# Fitting a minibinder to a phosphopantetheine-binding protein

A protein surface that mixes oily and charged side chains asks two things of a binder. The oily groups need shelter from water, while the charges need either a partner or room to stay wet. That is the problem posed by this site on a phosphopantetheine-binding protein from Actinomycetes, here paired with a helical minibinder of 89 residues. Every structure and binding outcome below is predicted by computation, and none is measured.

The target sequence: MSTENHLRQDSAEEAEGTPWPVEFERLLRRHCRFVAATDPIEPDAPMVALGLDSLATLVMILEIEATFSVAFPDAMLAGEQDSARGLWSLVSRLTAEQRSDPR

The starting binder: SYKEIIEELKRVYRLLKERAKDDPALHPVFDRIQQVLDEMERLAERIEQGDDEFAEELDELVAYLTKLLKDIYIYIKRKEAERRRRGNN

The predicted pose of the binder on its target:
Amino acid sequence: MSTENHLRQDSAEEAEGTPWPVEFERLLRRHCRFVAATDPIEPDAPMVALGLDSLATLVMILEIEATFSVAFPDAMLAGEQDSARGLWSLVSRLTAEQRSDPR
Amino acid sequence: SYKEIIEELKRVYRLLKERAKDDPALHPVFDRIQQVLDEMERLAERIEQGDDEFAEELDELVAYLTKLLKDIYIYIKRKEAERRRRGNN
Repeated sequence: MSTENHLRQDSAEEAEGTPWPVEFERLLRRHCRFVAATDPIEPDAPMVALGLDSLATLVMILEIEATFSVAFPDAMLAGEQDSARGLWSLVSRLTAEQRSDPR
Repeated sequence: SYKEIIEELKRVYRLLKERAKDDPALHPVFDRIQQVLDEMERLAERIEQGDDEFAEELDELVAYLTKLLKDIYIYIKRKEAERRRRGNN
């Protein structure tokens, strides 16, 4: 019996040295234009400093909602996204709230 | 580059179109967006060929579609919230 399946199902595979899973890392790198492929994404850097502009924000929000099956609040588009850590924390909370029932 | 910007706008357009495929009120708006995207591609090609005078028009279309796509996203979110308030009927 492989315990690897349980670990993958109970907690998403994390990107190396980050508080988020690989799927979220790939999504961030598609939209943050100022991050070189070999550089780490600084979890607390403002997303705009990583090269996330208004159009890329919209694309990223849509992709996150589809990928993680979550619904962001309407104010998400009007507000400035904090940091990658903050964004992942929100996605994690929404995922738990929207999946916790019915079990 | 304009090519990259146009491809990103197309990605938003396709994502929104799929998400709102059951809302017929948006079908004419999506048709209009497709027409604008086609025009933007033609303008980008002219700029690539050296006709820089089209850059201002293309910039205006980028701003126009970006705002329109954001408005459509907000509309979709509102419609989804309304469906939740009515319950599951």

The site is mostly helical, with the target's L55, L58, V59, I61, L62 and L77 lying among its polar S54 and acidic E63, E65 and D74. The binder faces it with helices 1 and 3. All substitutions are in the binder, and each variant is built on and compared with the current lead, initially the starting design.

## The binder's tail and its two facing helices

Is the predicted effect of N88->L on affinity positive, negative or null? Essentially null. Position 88 lies at the far end of helix 3, where neither asparagine nor leucine keeps contact with the target. The starting design remains the lead.

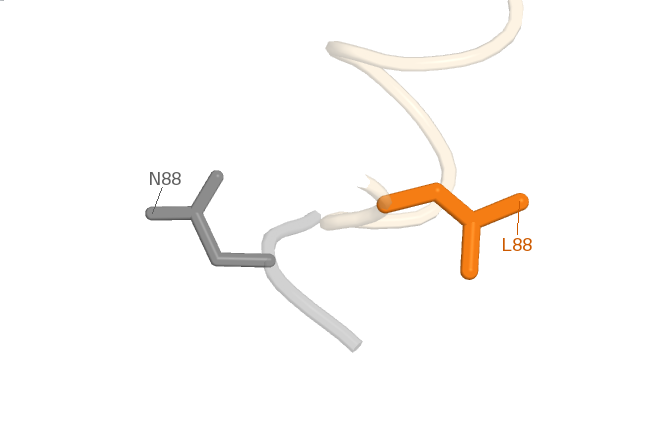
N88->L with the old binder laid onto the new pose and no target residue near enough to draw; close-ups show old side chains in gray, new ones in orange and target residues in blue. Here and below, any dashes link polar atoms that lie close in one sampled model; the description keeps to bonds found in a majority of the models.

Would a variant with R11->V, R19->K and I74->F bind less well than the current lead? Yes, it is predicted to. In the lead, R11 and R19 on helix 1 form salt bridges with the target's E63 and E65 respectively, and I74 on helix 3 rests on the target's L77. Valine cannot make a salt bridge and lysine has less reach than arginine, which may matter. The variant has no reliable pose, however, so the cause stays open.

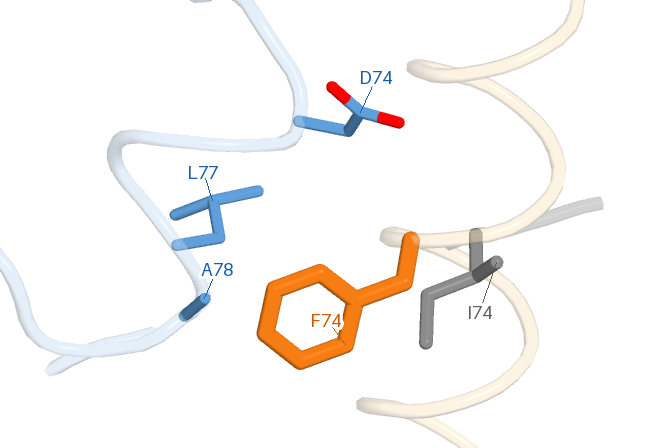
I74->F beside the target's D74, L77 and A78.

What do L9->R, L16->I and L69->F together do to the bound state? They are predicted to destabilise it, leaving its geometry uncertain. The original leucines all face target leucines: L9 meets L55, L16 meets L62, and L69 grazes L58. A charged arginine against the target's L55 is a plausible culprit, though the other substitutions also reshape this oily face.

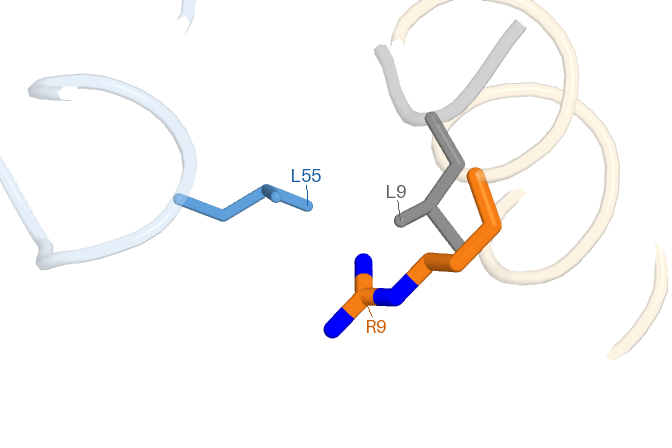
L9->R next to the target's L55.

If L69->F, Y73->F and I74->V were the only differences from the lead, would binding stay the same? No, predicted binding decreases, and no dependable pose emerges. Y73 on helix 3 normally lies against the target's L58, I61, L62, E65 and L77, and hydrogen-bonds to that E65. Phenylalanine keeps the ring but lacks the hydroxyl. That could explain the loss, as could added bulk at 69 or a shorter reach from 74 toward the target's L77.

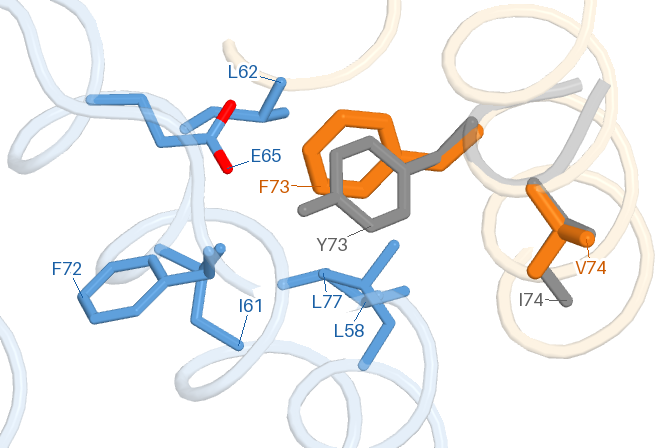
Y73->F and I74->V with the target's L58, I61, L62, E65, F72 and L77.

## Around the target's L55 and S54, and a binder loop

Would you expect E8->A to loosen the binder's hold? No, the predicted hold becomes much tighter. Both glutamate and alanine at this helix 1 position sit against the target's L55, so the partner is unchanged. The likely benefit is that a charge no longer presses on a hydrophobic patch, and alanine also favors helix formation. This variant becomes the current lead.

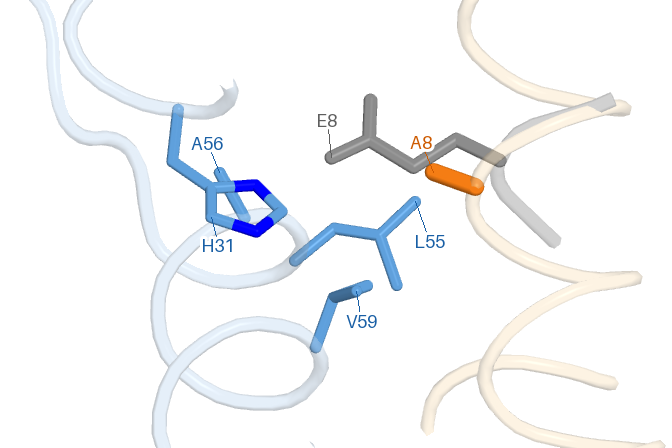
E8->A among the target's H31, L55, A56 and V59.

Does D23->A have a positive, negative or null effect on predicted affinity? Negative. The position is in a binder loop and has no lasting target contact in either form, so contacts do not explain the result. Aspartate might help shape the loop, and it stays.

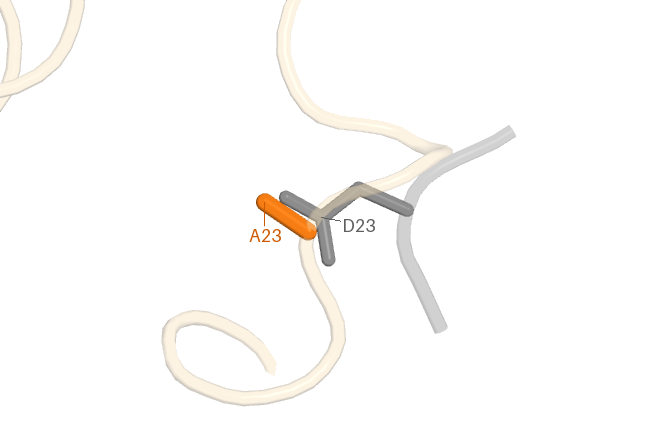
D23->A, with no target residue close enough to draw.

Would the combination of A8->G, L9->M and T66->N bind less well than the lead? Yes, far less well in the prediction, with no trustworthy pose. A8 and L9 both lean on the target's L55, and T66 on helix 3 brushes it. Glycine removes a methyl group and makes a helix more flexible, methionine changes the fit, and asparagine is more polar than threonine. Together they may undo the cover around that leucine.

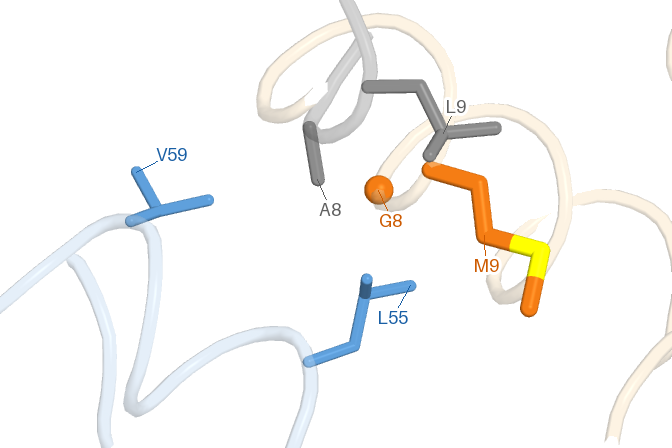
A8->G and L9->M beside the target's L55 and V59.

How does the bound state respond to L9->M, K70->M and N88->K? It is predicted to be strongly destabilised. M9 keeps the contact with the target's L55, and position 88 remains out of reach. The clearest change is on helix 3, where K70 hydrogen-bonds to the target's S54 but methionine only skims the target's S54 and L58. That lost bond is a reasonable suspect, though it is not tested alone.

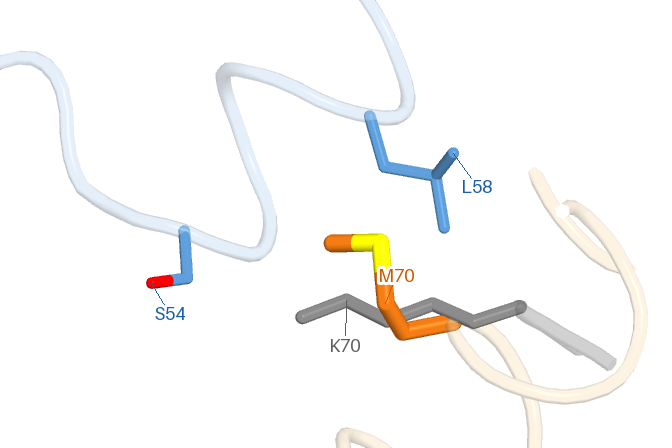
K70->M near the target's S54 and L58.

## The middle of the interface and the binder's outer surface

With V12->A, D71->S and I74->F as the only differences, would binding remain the same? No, it is predicted to increase. On helix 1, V12 presses on the target's L58, V59 and L62, which alanine touches only lightly. On helix 3, F74 keeps isoleucine's contact with the target's L77 and also reaches the target's D74, while position 71 has no steady contact either way.

A smaller residue on one helix and a broader one on the other may seat the binder better, but the credit cannot be divided. I74->F also appeared in an earlier, weaker variant, so its company matters. All three substitutions enter the lead.

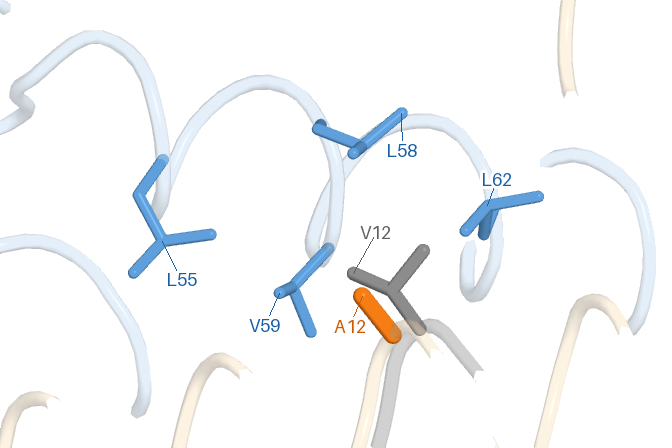
V12->A facing the target's L55, L58, V59 and L62.

Would you expect L15->M with F74->I to loosen the hold? No, the modelled hold is about unchanged. M15 on helix 1 keeps leucine's contact with the target's L62 and extends to its E63, while I74 makes only glancing contact with the target's D74 and L77. The binder's A12 and K70 also settle against the target's L58 and L77 respectively. Gains and losses may cancel, and the lead stays as it is.

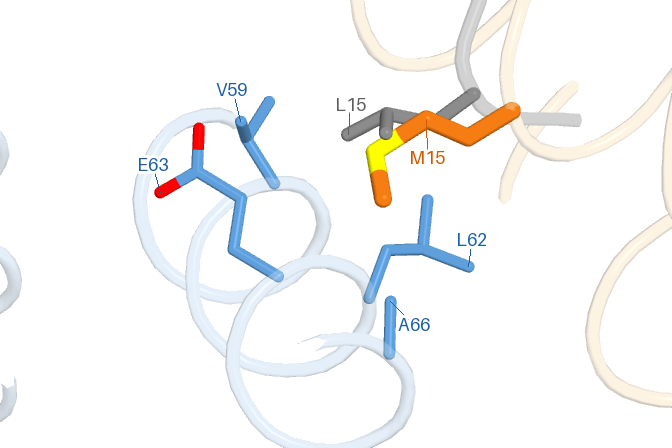
L15->M with the target's V59, L62, E63 and A66.

Is the predicted effect of R11->S and Y73->E positive, negative or null? Strongly negative, and the pose becomes unreliable. Serine cannot reproduce R11's packing on the target's V59 or its salt bridge to the target's E63. Glutamate at 73 replaces a ring that covers the hydrophobic patch with a negative charge, where it would neighbor the target's E65. Either could be costly.

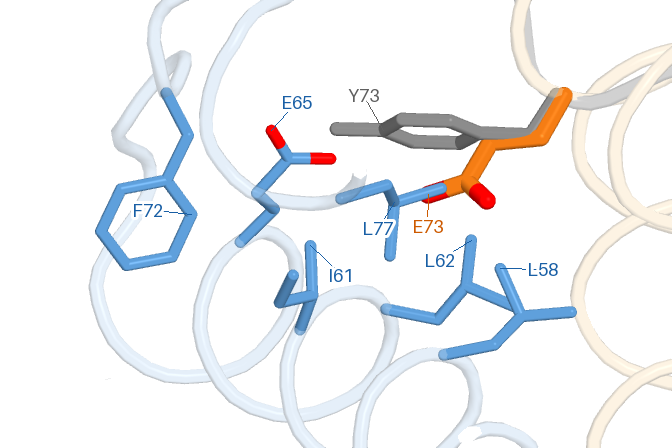
Y73->E, with the variant laid onto the earlier design's pose, among the target's L58, I61, L62, E65, F72 and L77.

Would the A55->I variant bind less well than the lead? No, it is predicted to bind about as well. The binder's position 55, on helix 3, makes no steady target contact with either side chain. A12 rests more firmly on the target's L58, but without an evident benefit, so the substitution is not kept.

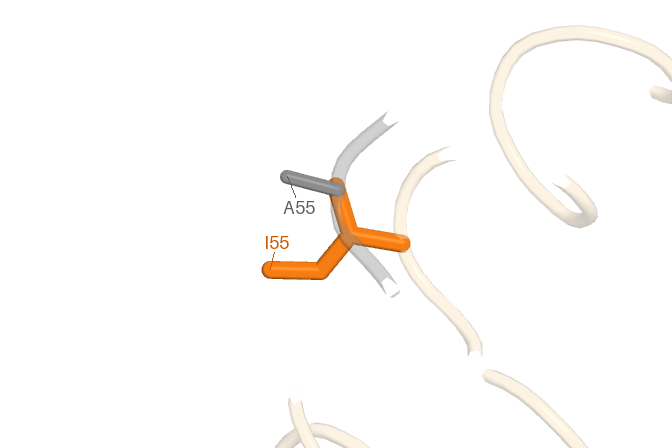
A55->I, with no target residue within drawing range.

How would you characterise the impact of A12->V, F74->L and K77->R on the bound state? It is greatly destabilised in the prediction. V12 again presses on the target's L58, V59 and L62, and L74 keeps phenylalanine's partners. R77 on helix 3 retains lysine's salt bridge to the target's E65 and hydrogen bond to its F72 backbone, adding a salt bridge to its D74 and packing on its A71 and F72. These richer contacts do not explain the decline, and they show why added contacts alone are a poor guide.

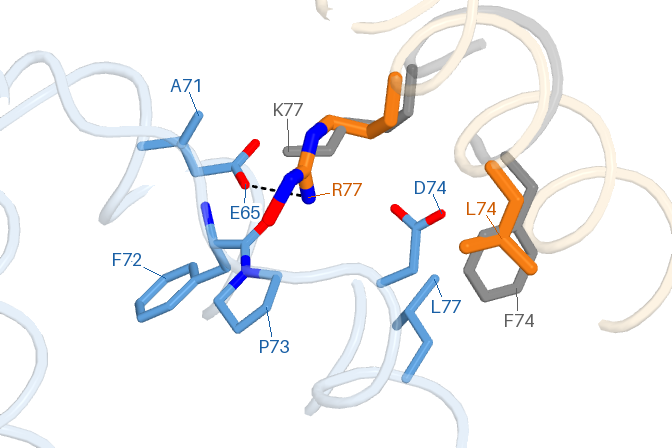
K77->R and F74->L with the target's E65, A71, F72, P73, D74 and L77.

If only E4->K, R19->S and Y73->Q differed, would binding be the same? No, predicted binding falls sharply, and the binder adopts a different pose. E4 on helix 1 only grazes the target's R33, but R19 and Y73 both engage the target's E65, and the tyrosine covers much of the hydrophobic patch. None of the replacements holds a steady contact. Losing the arginine and tyrosine together probably unseats the binder.

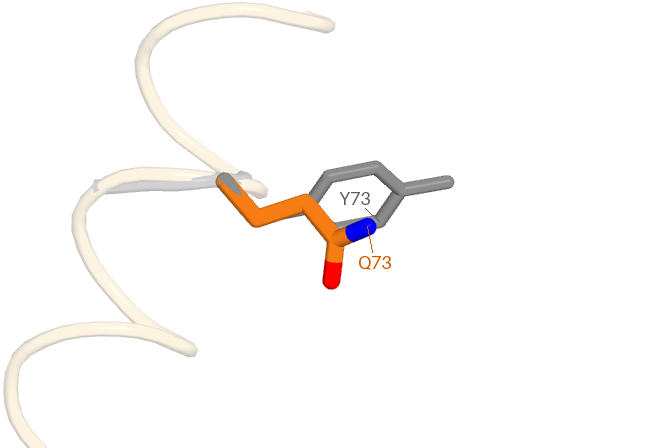
Y73->Q with the old binder laid onto the new pose and no target residue near enough to draw.

Should Q35->I loosen the hold? No, the computed hold is much the same. This position is on helix 2 and stays clear of the target as either residue, so the added hydrophobic surface has no partner there. The lead keeps its glutamine.

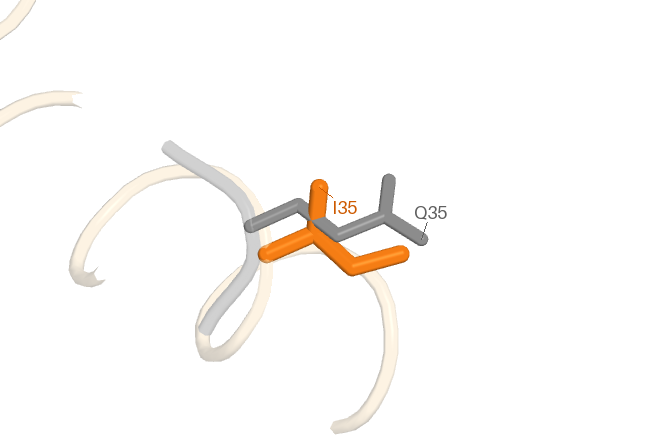
Q35->I, with no target residue close enough to show.

## The contacts at the target's L62 and S54

Is L15->V positive, negative or null for predicted affinity? Markedly negative, with no convincing pose. L15 normally rests on the target's L62. Valine is also hydrophobic, but it is shorter, branches next to the backbone and suits helices less well. Because this substitution comes alone, it suggests that position 15 needs reach and helical fit as well as an oily surface.

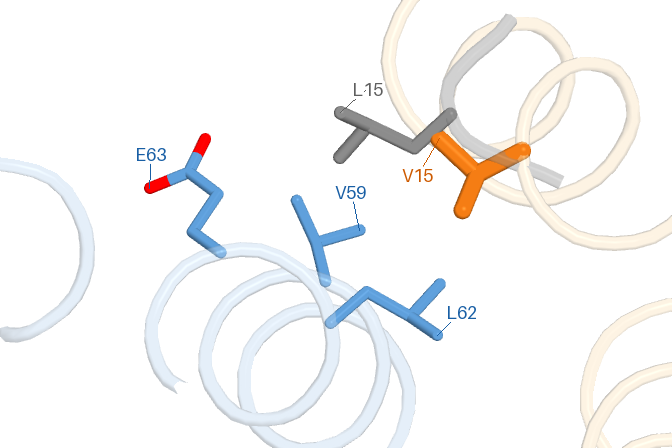
L15->V opposite the target's V59, L62 and E63.

Would L15->M with L68->R bind less well than the lead? No, it is predicted to bind better. Methionine again spans the target's L62 and E63, this time with F74 in place. Position 68 on helix 3 has no steady target contact before or after, though arginine might complement the acidic target from a distance. Neither substitution is tested alone, and both are carried into the new lead.

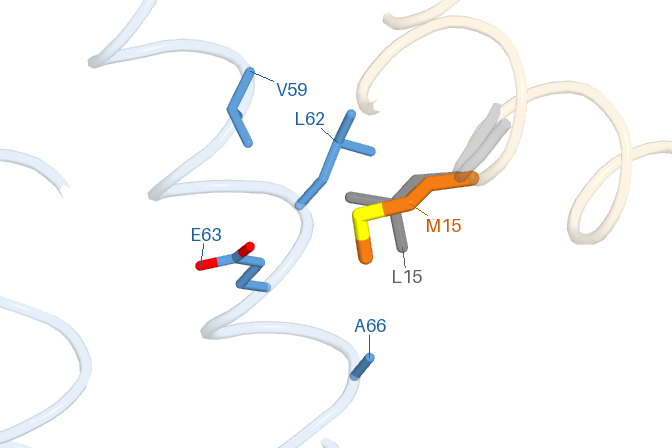
L15->M alongside the target's V59, L62, E63 and A66.

What happens to the bound state with I5->T, E41->S and K70->I? It is predicted to be destabilised. Position 5 on helix 1 brushes the target's L55 in both forms, and position 41 on helix 2 stays off the interface. I70 gives up lysine's hydrogen bond to the target's S54 for packing on its L58, apparently a poor exchange.

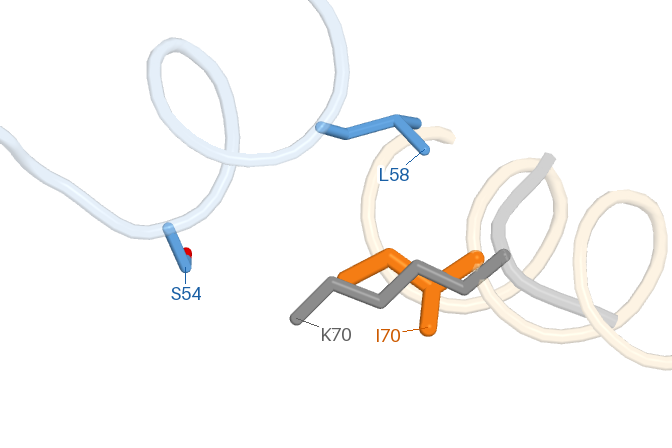
K70->I beside the target's S54 and L58.

Would binding remain the same with just E53->V and K70->I? No, it decreases in the prediction. Position 53 on helix 3 has no steady target contact either way, and I70 again trades the bond to the target's S54 for contact with its L58. Every variant that replaces K70 with a hydrophobic residue fares worse, which points to this polar contact even though other substitutions always come along.

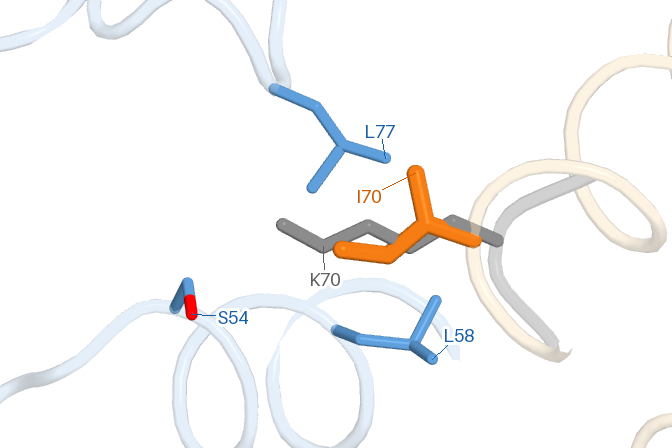
K70->I with the target's S54, L58 and L77.

## The whole interface

The best design overall carries E8->A, V12->A, L15->M, L68->R, D71->S and I74->F. It is predicted to bind far better than the starting design, and its interface is modelled with confidence.

Its sequence: SYKEIIEALKRAYRMLKERAKDDPALHPVFDRIQQVLDEMERLAERIEQGDDEFAEELDELVAYLTKRLKSIYFYIKRKEAERRRRGNN

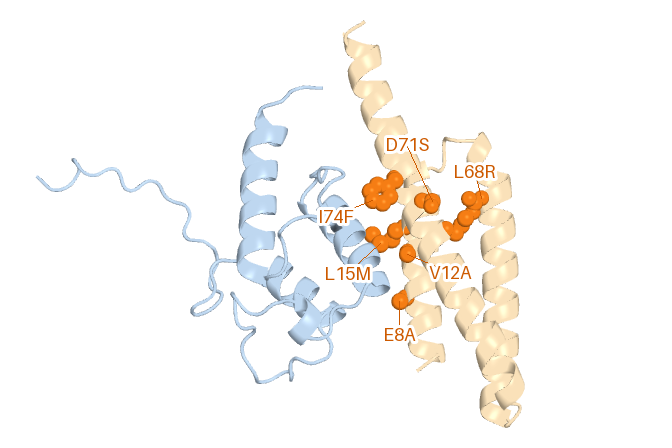
The final complex, with the target in pale blue, the binder in pale orange and side chains that differ from the start as orange spheres.

The predictions favor a well-fitted, uncharged cover over the target's leucines. The binder's A8, L9 and T66 surround the target's L55, A12 meets its L58, and M15 and L16 lie on its L62. The clearest single lessons are to prefer alanine to glutamate at 8 and to keep a long hydrophobic side chain at 15. Small A12 and aromatic F74, the latter against the target's D74 and L77, are favored as part of a combination.

Y73 appears to link the oily and polar parts of the site, with its ring on the target's L58, I61 and L62 and its hydroxyl bonded to the target's E65. Around it, the predictions favor keeping the basic residues: R11 for the target's E63, R19 and K77 for its E65, and K70 for its S54. Support for these comes from variants with several substitutions, so each individual role is an inference.

The changes to avoid are charge against the target's L55, valine at 15, a hydrophobic residue at 70, loss of the tyrosine at 73, and alanine in place of the loop's D23. Adding hydrophobic side chains away from the interface, at binder positions 35, 55 or 88, brings no predicted gain.